# Designing a minibinder for adenylate kinase

Bacterial adenylate kinase is an enzyme that transfers phosphate between adenine nucleotides. The site considered here combines a hydrophobic patch with charged helices and loops.

Target sequence: MRIVLLGPPGAGKGTQAQILSKDLNTPHISTGDMLREALKAATPLGLKAKKYMEKGALVPDKVVIALVSERLSKPDAMKGFILDGFPRTPEQAASLDQSLEKLCMPLDLVLYLKASLEVVIRRLSGRRVCSQCGKNYHLTNFKPTVDGICDNCGGKLFQRPDDKEETIENRLKVYERQTAPLIEYYKNKKSLYEVSGDKEAKLLNLDLMDLFKKKGLLSLRYERN

Starting binder, 85 residues: GRAARIAELLFEYIIVLFFEPDDDEEIDELMRELLELLDQLFDPEEGERYKNIVLEAPYSDDGGQGEIARLWAIVEKKEKEAERE

Here is the predicted structure of the unmutated complex.
């Protein structure tokens, strides 16, 4: 099964990618991982991308698409994949579809994990990071012993600027506005499925497995579980 | 601590900021390691400045890759000077 994952920060995309990769026995492939592998192998595409990155410049879409095509042509992706972090624009999506068509590997579906503002605020606004040692806390789920003080080193806890409640609504609006053309592209292709990211990860996974079963995408082996 | 490990982490941070900017867990892990190690390579004033660069990179207008790439170049130069000695 061949899937693209989309979703804003706080939607639980990373957690679902890990669960789905295990459930479907398919590789979770991020654009970062594709680059790391190309650099380790010193491929021409990896080295080309590295030149842009050393300057802090954006890697051109043609280079990113070529990296994606190179990765998806490997044997472990032939039976399926869960693609994350690409595409991000309709132009990238169209180019991906062309590459996948040439490989005879069309997408089965695009999952868009939506999250309500209330859930995104709850998940993001409670995050804290120690400014000295980088330890992570959450004011509800994993509190420090003393408010504002790191248990590990005694350093001051820092809230990410974009995790403040007054900015989270704008972050979600910006994400949705920037992603809307990509969502429309996949809706017109009739491959987009919107699901709620508000649910606990296990409950959301059950909904996804039911969706896949109804679409006839599950193997007989997996259905026995 | 050493310049080579910090340079490796900084380049990984550039990859994450460019390709995986929504991967909060990976960003937080890289921040944690870099914050711990930067004090080992630089004096307190430089170390604090560079830690602020690492902390602010995900939230800058250009996505932070430029600032991290400049810091990476500084650390790479320091590593190569140590190798020649």
């Amino acid at each position: 099964m061949r899937i693209v994952l989309l979703g804003p920060p706080g939607a639980g995309k990373g957690t679902q990618a890990q669960i789905l990769s295990k459930d479907l026995n398919t590789p979770h492939i991020s654009t970062g991982d594709m680059l790391r592998e190309a650099l380790k192998a010193a491929t021409p595409l990896g080295l080309k991308a590295k030149k842009y990155m050393e300057k802090g410049a954006l890697v051109p879409d043609k280079v990113v698409i070529a990296l994606v095509s190179e990765r998806l042509s490997k044997p472990d992706a032939m039976k399926g994949f869960i693609l994350d972090g690409f595409p991000r624009t309709p132009e990238q999506a169209a180019s991906l579809d062309q590459s996948l068509e040439k490989l005879c590997m069309p997408l089965d579906l695009v999952l868009y994990l939506k999250a309500s503002l209330e859930v995104v605020i709850r998940r993001l606004s409670g995050r804290r990071v120690c400014s000295q040692c980088g330890k992570n806390y959450h004011l509800t789920n994993f509190k420090p012993t003393v408010d504002g003080i790191c248990d590990n080193c005694g350093g001051k806890l820092f809230q990410r600027p974009d995790d403040k409640e007054e900015t989270i609504e704008n972050r979600l609006k910006v994400y949705e506005r920037q992603t809307a053309p990509l969502i429309e592209y996949y809706k017109n292709k009739k491959s987009l499925y919107e699901v709620s990211g508000d649910k606990e990860a296990k409950l959301l996974n059950l909904d996804l497995m039911d969706l896949f079963k109804k679409k006839g995408l599950l193997s007989l082996r997996y259905e026995r579980n | 601590g050493r310049a080579a490990r910090i340079a490796e982490l900084l380049f990984e941070y550039i990859i994450v900021l460019f390709f995986e900017p929504d991967d909060d867990e990976e960003i937080d892990e890289l921040m944690r390691e870099l914050l711990e190690l930067l004090d080992q390579l630089f004096d307190p004033e430089e170390g604090e400045r560079y830690k602020n660069i690492v902390l602010e990179a995900p939230y800058s207008d250009d996505g932070g890759q430029g600032e991290i790439a400049r810091l990476w170049a500084i650390v790479e130069k320091k590593e190569k000077e140590a190798e020649r000695e």

The binder's first helix sets Phe11, Ile15, Phe18 and Phe19 against a patch that includes target Leu35, Leu39, Met53 and Val59. Nearby, binder Glu12 and Glu20 pair with target Arg36.

All structures and outcomes here are computed, not measured. Each variant makes substitutions in the best binder so far, the incumbent, and is compared with it.

## Variant 1

For isoleucine 15 to aspartate, the predicted verdict is strongly unfavorable. Ile15 packs against target Gly32, Leu35, Arg36 and Met53, and the variant has no reliable placement. Burying a charge there is probably costly.

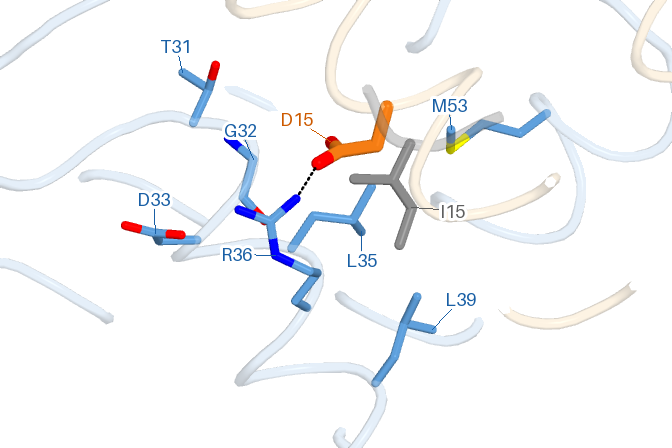
Isoleucine 15 to aspartate near target Leu35, Arg36 and Met53, with the old side chain gray, the new orange and target residues blue. Here and below, any dashes link polar atoms that lie close in one sampled model; a bond that most other predictions lack is treated as absent in the text.

## Variant 2

In silico, phenylalanine 18 to tyrosine, glycine 47 to alanine and glutamine 65 to arginine together raise affinity. Tyr18 preserves packing on target Leu58 and Val59, and its hydroxyl allows a hydrogen bond to the Val59 backbone. Arg65 packs on target Leu58, which glutamine only brushes, while Ala47 makes no lasting contact. Credit cannot be divided, and all three carry forward.

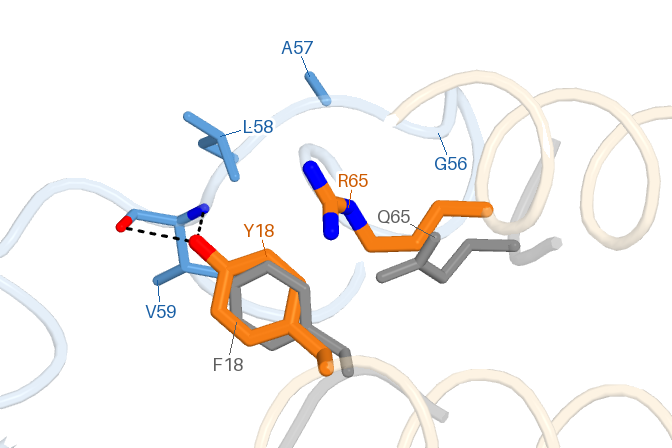
Phenylalanine 18 to tyrosine and glutamine 65 to arginine beside target Leu58 and Val59.

## Variant 3

When tyrosine 18 to tryptophan, phenylalanine 19 to isoleucine and arginine 32 to glutamine are introduced, the modelled complex is weaker. Its pose is uncertain. Reshaping both rings may spoil their fit around target Leu35 and Leu58, though Arg32's packing on target Cys133 is also at stake.

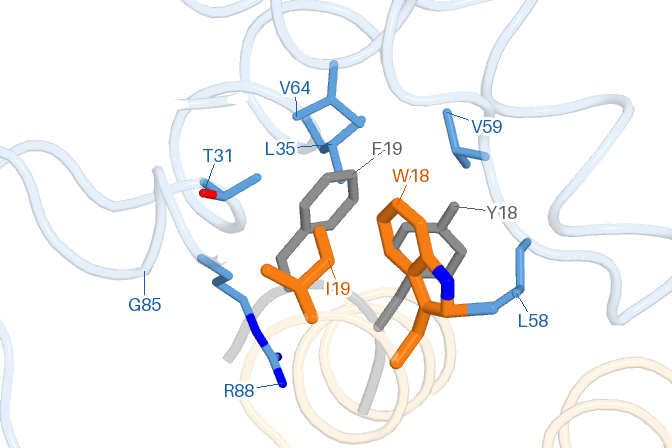
Tyrosine 18 to tryptophan and phenylalanine 19 to isoleucine near target Leu35, Leu58 and Val59.

## Variant 4

Consider tryptophan 72 to tyrosine, which is predicted to help binding. The fourth-helix ring still packs on target Glu54 and now hydrogen-bonds to it, plausibly because a hydroxyl suits the carboxylate. Binder Asp28 loses a salt bridge to target Arg127, but this becomes the incumbent.

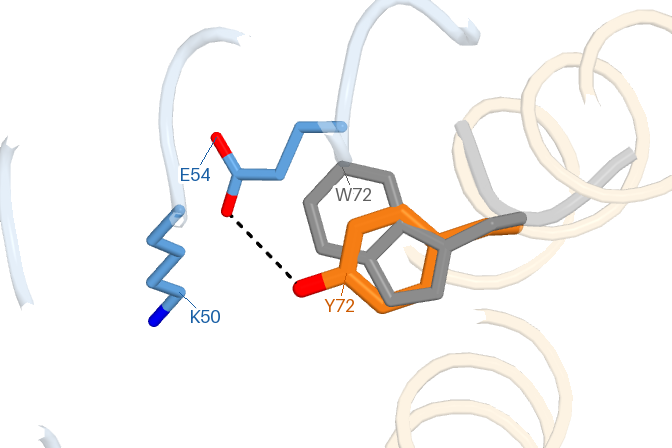
Tryptophan 72 to tyrosine beside target Lys50 and Glu54.

## Variant 5

For glutamate 26 to arginine, the prediction is sharply reduced binding. No dependable pose emerges. Glu26, in the second helix, has no steady target contact, so the contacts do not explain this.

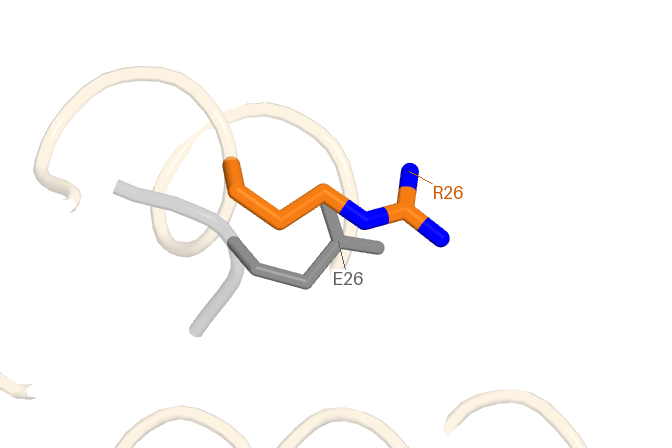
Glutamate 26 to arginine, overlaid on the incumbent's pose, with no target residue close enough to draw.

## Variant 6

For phenylalanine 11 to tryptophan, aspartate 24 to asparagine, leucine 35 to arginine and arginine 65 to alanine, the computed verdict is strongly unfavorable. The variant cannot be placed reliably. Tryptophan may crowd target Met53, asparagine cannot keep the salt bridge to target Arg127, and alanine has little reach toward target Leu58. Binder Leu35 has no steady contact to lose.

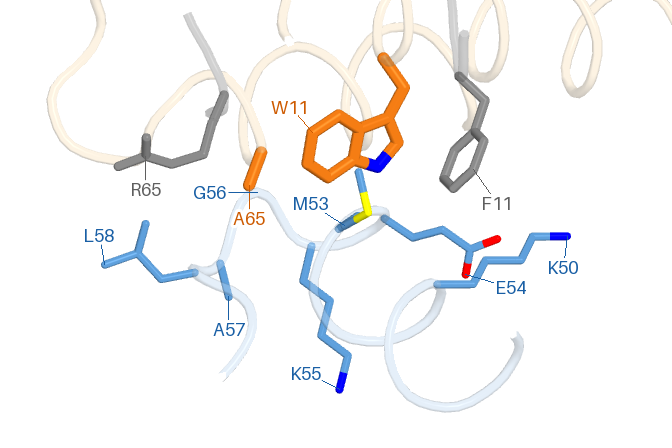
Phenylalanine 11 to tryptophan and arginine 65 to alanine, overlaid on the incumbent's pose near target Met53 and Leu58.

## Variant 7

In silico, leucine 55 to tyrosine should leave affinity about the same. This third-helix position trades a glancing contact with target Phe158 for packing on Pro161, apparently to little effect. The incumbent stays.

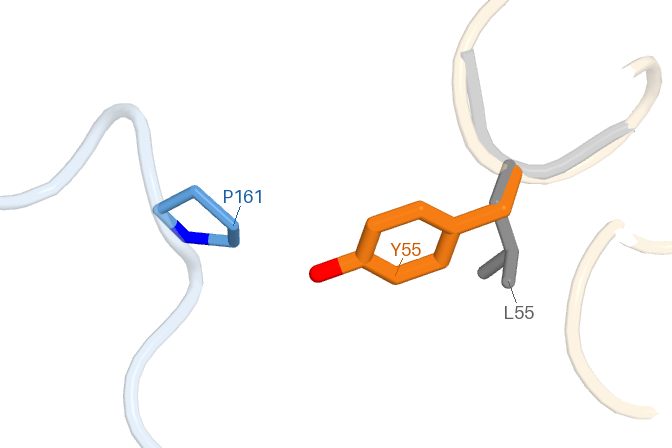
Leucine 55 to tyrosine near target Pro161, with the old binder overlaid on the new pose.

## Variant 8

When isoleucine 15 to serine, tyrosine 18 to aspartate, aspartate 28 to glutamate and arginine 65 to glycine are introduced, the predicted complex is weaker. The binder adopts a different pose: Ser15 hydrogen-bonds to target Arg171, Asp18 pairs with target Arg160, Glu28 meets target Leu58, and Gly65 contributes little contact. These polar interactions seem a poor replacement for hydrophobic packing.

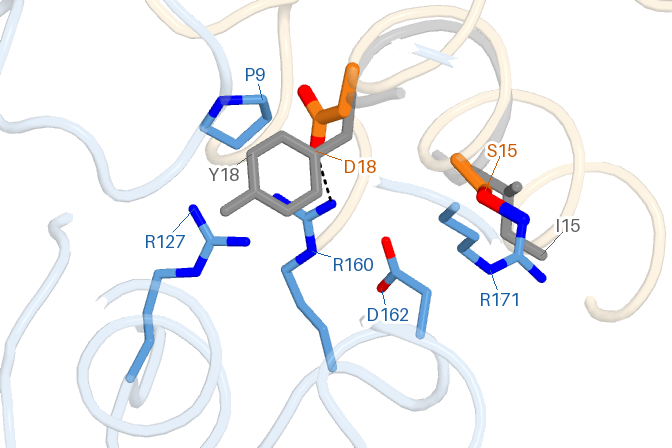
Isoleucine 15 to serine and tyrosine 18 to aspartate near target Arg160 and Arg171, with the old binder overlaid on the new pose.

## Variant 9

Consider phenylalanine 11 to tyrosine with phenylalanine 19 to serine, a pair expected to hurt binding badly. No convincing arrangement is found. Serine cannot fill Phe19's space against target Thr31, Leu35 and Val64, and Tyr11 may also contribute.

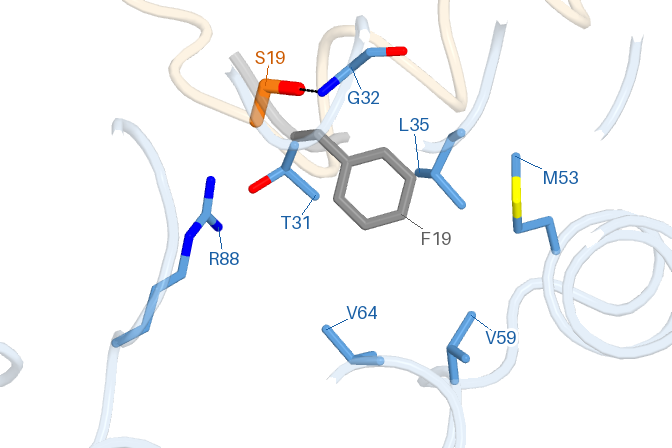
Phenylalanine 19 to serine near target Thr31, Leu35 and Val64.

## Variant 10

For aspartate 28 to leucine, lysine 51 to glycine and arginine 65 to leucine, the prediction is greatly reduced binding. The pose is unresolved. Leucine cannot reproduce Asp28's hydrogen bond to target Asn136 or match Arg65's length. Lys51 makes no steady contact, but glycine could loosen its helix.

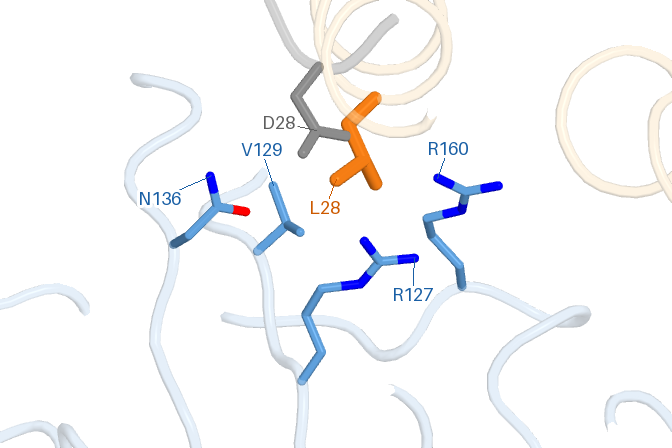
Aspartate 28 to leucine near target Arg127, Asn136 and Arg160.

## Variant 11

For glutamate 12 to isoleucine with arginine 32 to glutamine, the modelled verdict is strongly unfavorable. Placement is again unreliable. Isoleucine forfeits the salt bridge to target Arg36, while glutamine may lose Arg32's packing on target Cys133 and Gly134. Either could be responsible.

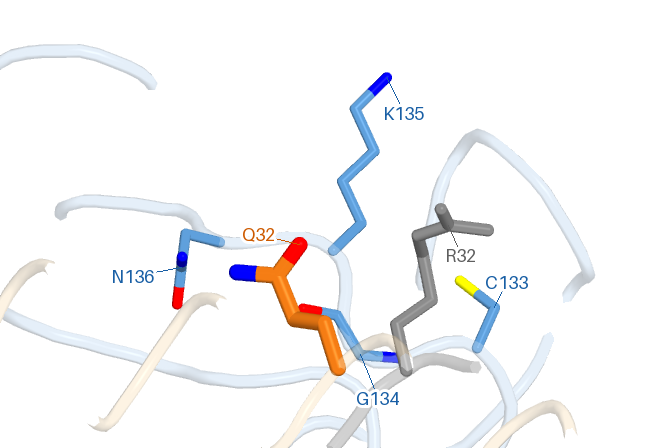
Arginine 32 to glutamine beside target Cys133 and Gly134.

## Variant 12

In silico, isoleucine 14 to methionine with glutamate 20 to aspartate should raise affinity. Met14 keeps the contact with target Met53. In the loop, the shorter Asp20 gives up hydrogen bonds to target Ser30 and Gly32 and the Arg36 salt bridge, but withdraws from the like charge of target Asp33. The contacts do not clearly explain the gain. Both substitutions carry forward.

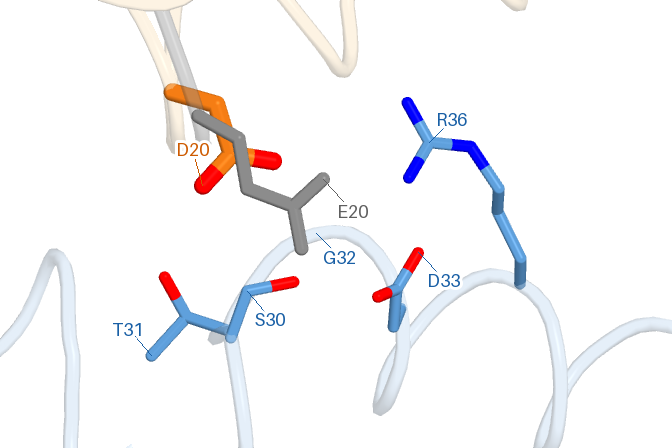
Glutamate 20 to aspartate near target Ser30, Asp33 and Arg36.

## Variant 13

When valine 16 to threonine, glutamate 26 to arginine, glutamate 29 to arginine and glycine 66 to valine are introduced, the computed complex is tighter. Thr16 adds a hydroxyl and hydrogen-bonds to target Arg36. Position 26, by now paired with Arg36, switches its salt bridge to target Asp33 despite the neighboring positive charge. Arg29 makes no steady contact, and Val66 only grazes target Gly56.

This becomes the incumbent. Since Arg26 fares badly in variant 5, its effect seems to depend on the surrounding sequence.

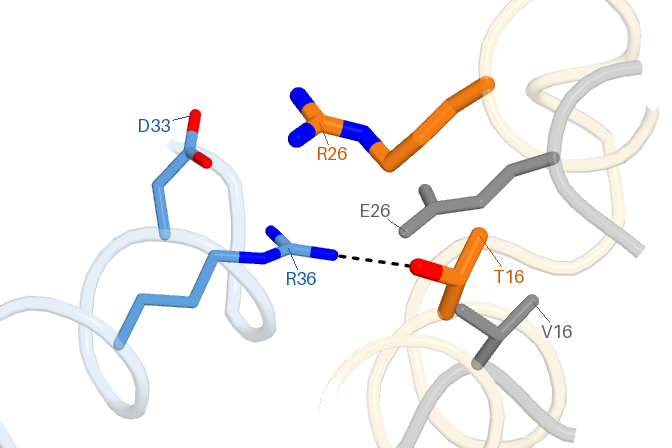
Valine 16 to threonine and glutamate 26 to arginine beside target Asp33 and Arg36.

## Variant 14

Consider glutamate 12 to methionine, aspartate 20 to glycine, arginine 26 to phenylalanine and isoleucine 27 to leucine, together predicted to hurt binding severely. No trustworthy pose results. The first three remove the charges that, in the incumbent, pair with target Arg36 and Asp33, a likelier cause than the conservative change at 27.

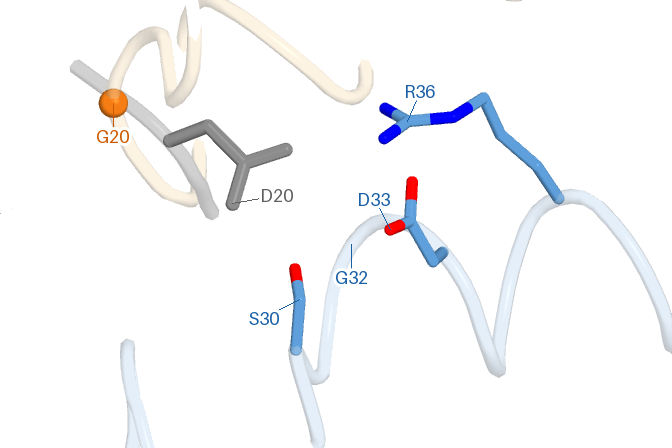
Aspartate 20 to glycine near target Asp33 and Arg36.

## Variant 15

For phenylalanine 11 to tyrosine with glutamate 36 to threonine, the prediction is much reduced binding. Tyr11 gains a hydrogen bond to the target's Lys50 backbone but stops packing on Glu54, and binder Tyr18 loses contact with target Met53. Thr36 merely brushes target Cys133. The hydroxyl at 11 may disturb the packing, though it is never tested alone.

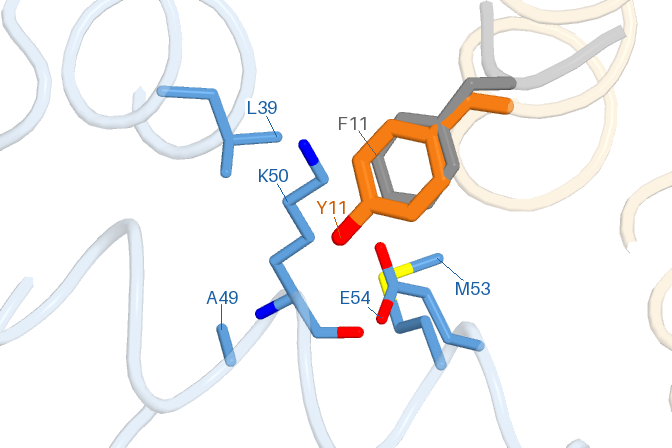
Phenylalanine 11 to tyrosine near target Lys50, Met53 and Glu54.

## Variant 16

For isoleucine 15 to valine, phenylalanine 19 to leucine and aspartate 20 to histidine, the predicted verdict is strongly unfavorable. The binder finds no well-defined position. Smaller side chains probably underfill the patch around target Leu35, and histidine lacks the negative charge that pairs with target Arg36.

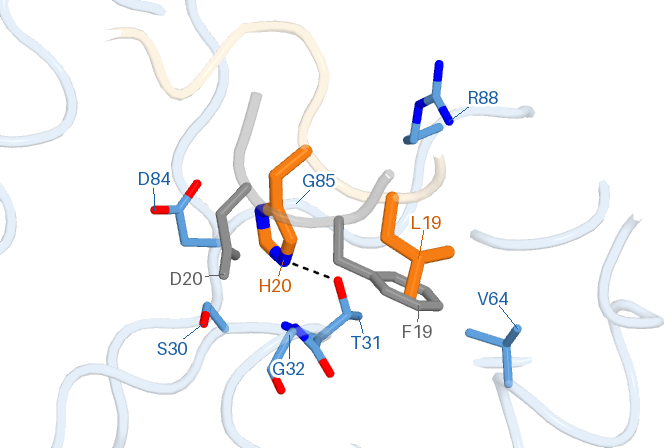
Phenylalanine 19 to leucine and aspartate 20 to histidine near target Thr31, Gly32 and Val64.

## Variant 17

In silico, glutamate 12 to aspartate, aspartate 43 to glutamate and lysine 80 to arginine should barely alter affinity. Asp12 retains the salt bridge to target Arg36, suggesting that charge matters more than length here. The other positions make no steady contact, and the incumbent stays.

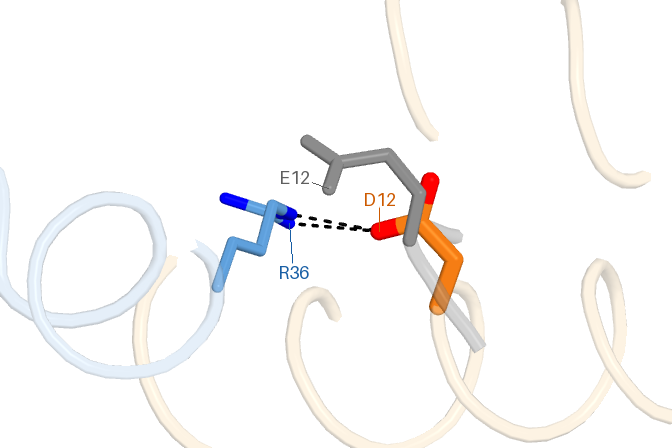
Glutamate 12 to aspartate beside target Arg36.

## Variant 18

When aspartate 61 to glutamate is introduced, the modelled complex is essentially no different. Neither side chain at this loop position holds a target contact, so the incumbent stays.

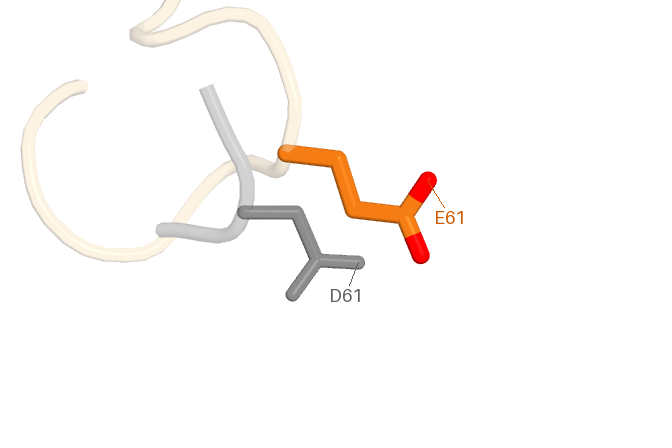
Aspartate 61 to glutamate, with no target residue close enough to draw.

## What the target favors

The best design is variant 13, which also inherits the substitutions of variants 2, 4 and 12. It has a confidently modelled interface and is predicted to bind far better than the start.

Final binder: GRAARIAELLFEYMITLYFDPDDDERIDRLMRELLELLDQLFDPEEAERYKNIVLEAPYSDDGGRVEIARLYAIVEKKEKEAERE

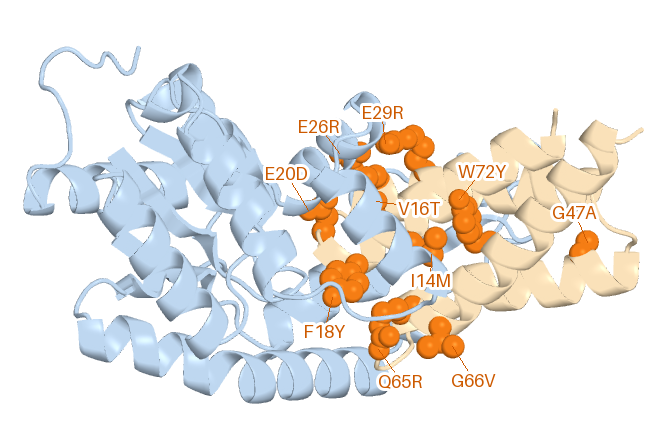
The final complex, with the target pale blue, the binder pale orange and side chains that differ from the start as orange spheres.

The predictions favor a hydrophobic core of binder Phe11, Ile15 and Phe19 against the patch around target Leu35 and Met53. At its edge they favor rings that also hydrogen-bond: binder Tyr18 to the target's Val59 backbone and Tyr72 to its Glu54. The long side chain of binder Arg65 lies along target Gly56 and Leu58.

Around this core, the favored design places acids at 12 and 20 and a hydroxyl at 16 toward target Arg36. Binder Asp24 and Asp28 pair with target Arg127 and Arg160, and Arg26 pairs with target Asp33, though it is favored only in combination.

The predictions argue against shrinking or charging the core, enlarging Phe11, and stripping the charges around target Arg36, although most of this evidence comes from grouped substitutions. Conservative swaps away from the interface are expected to offer little.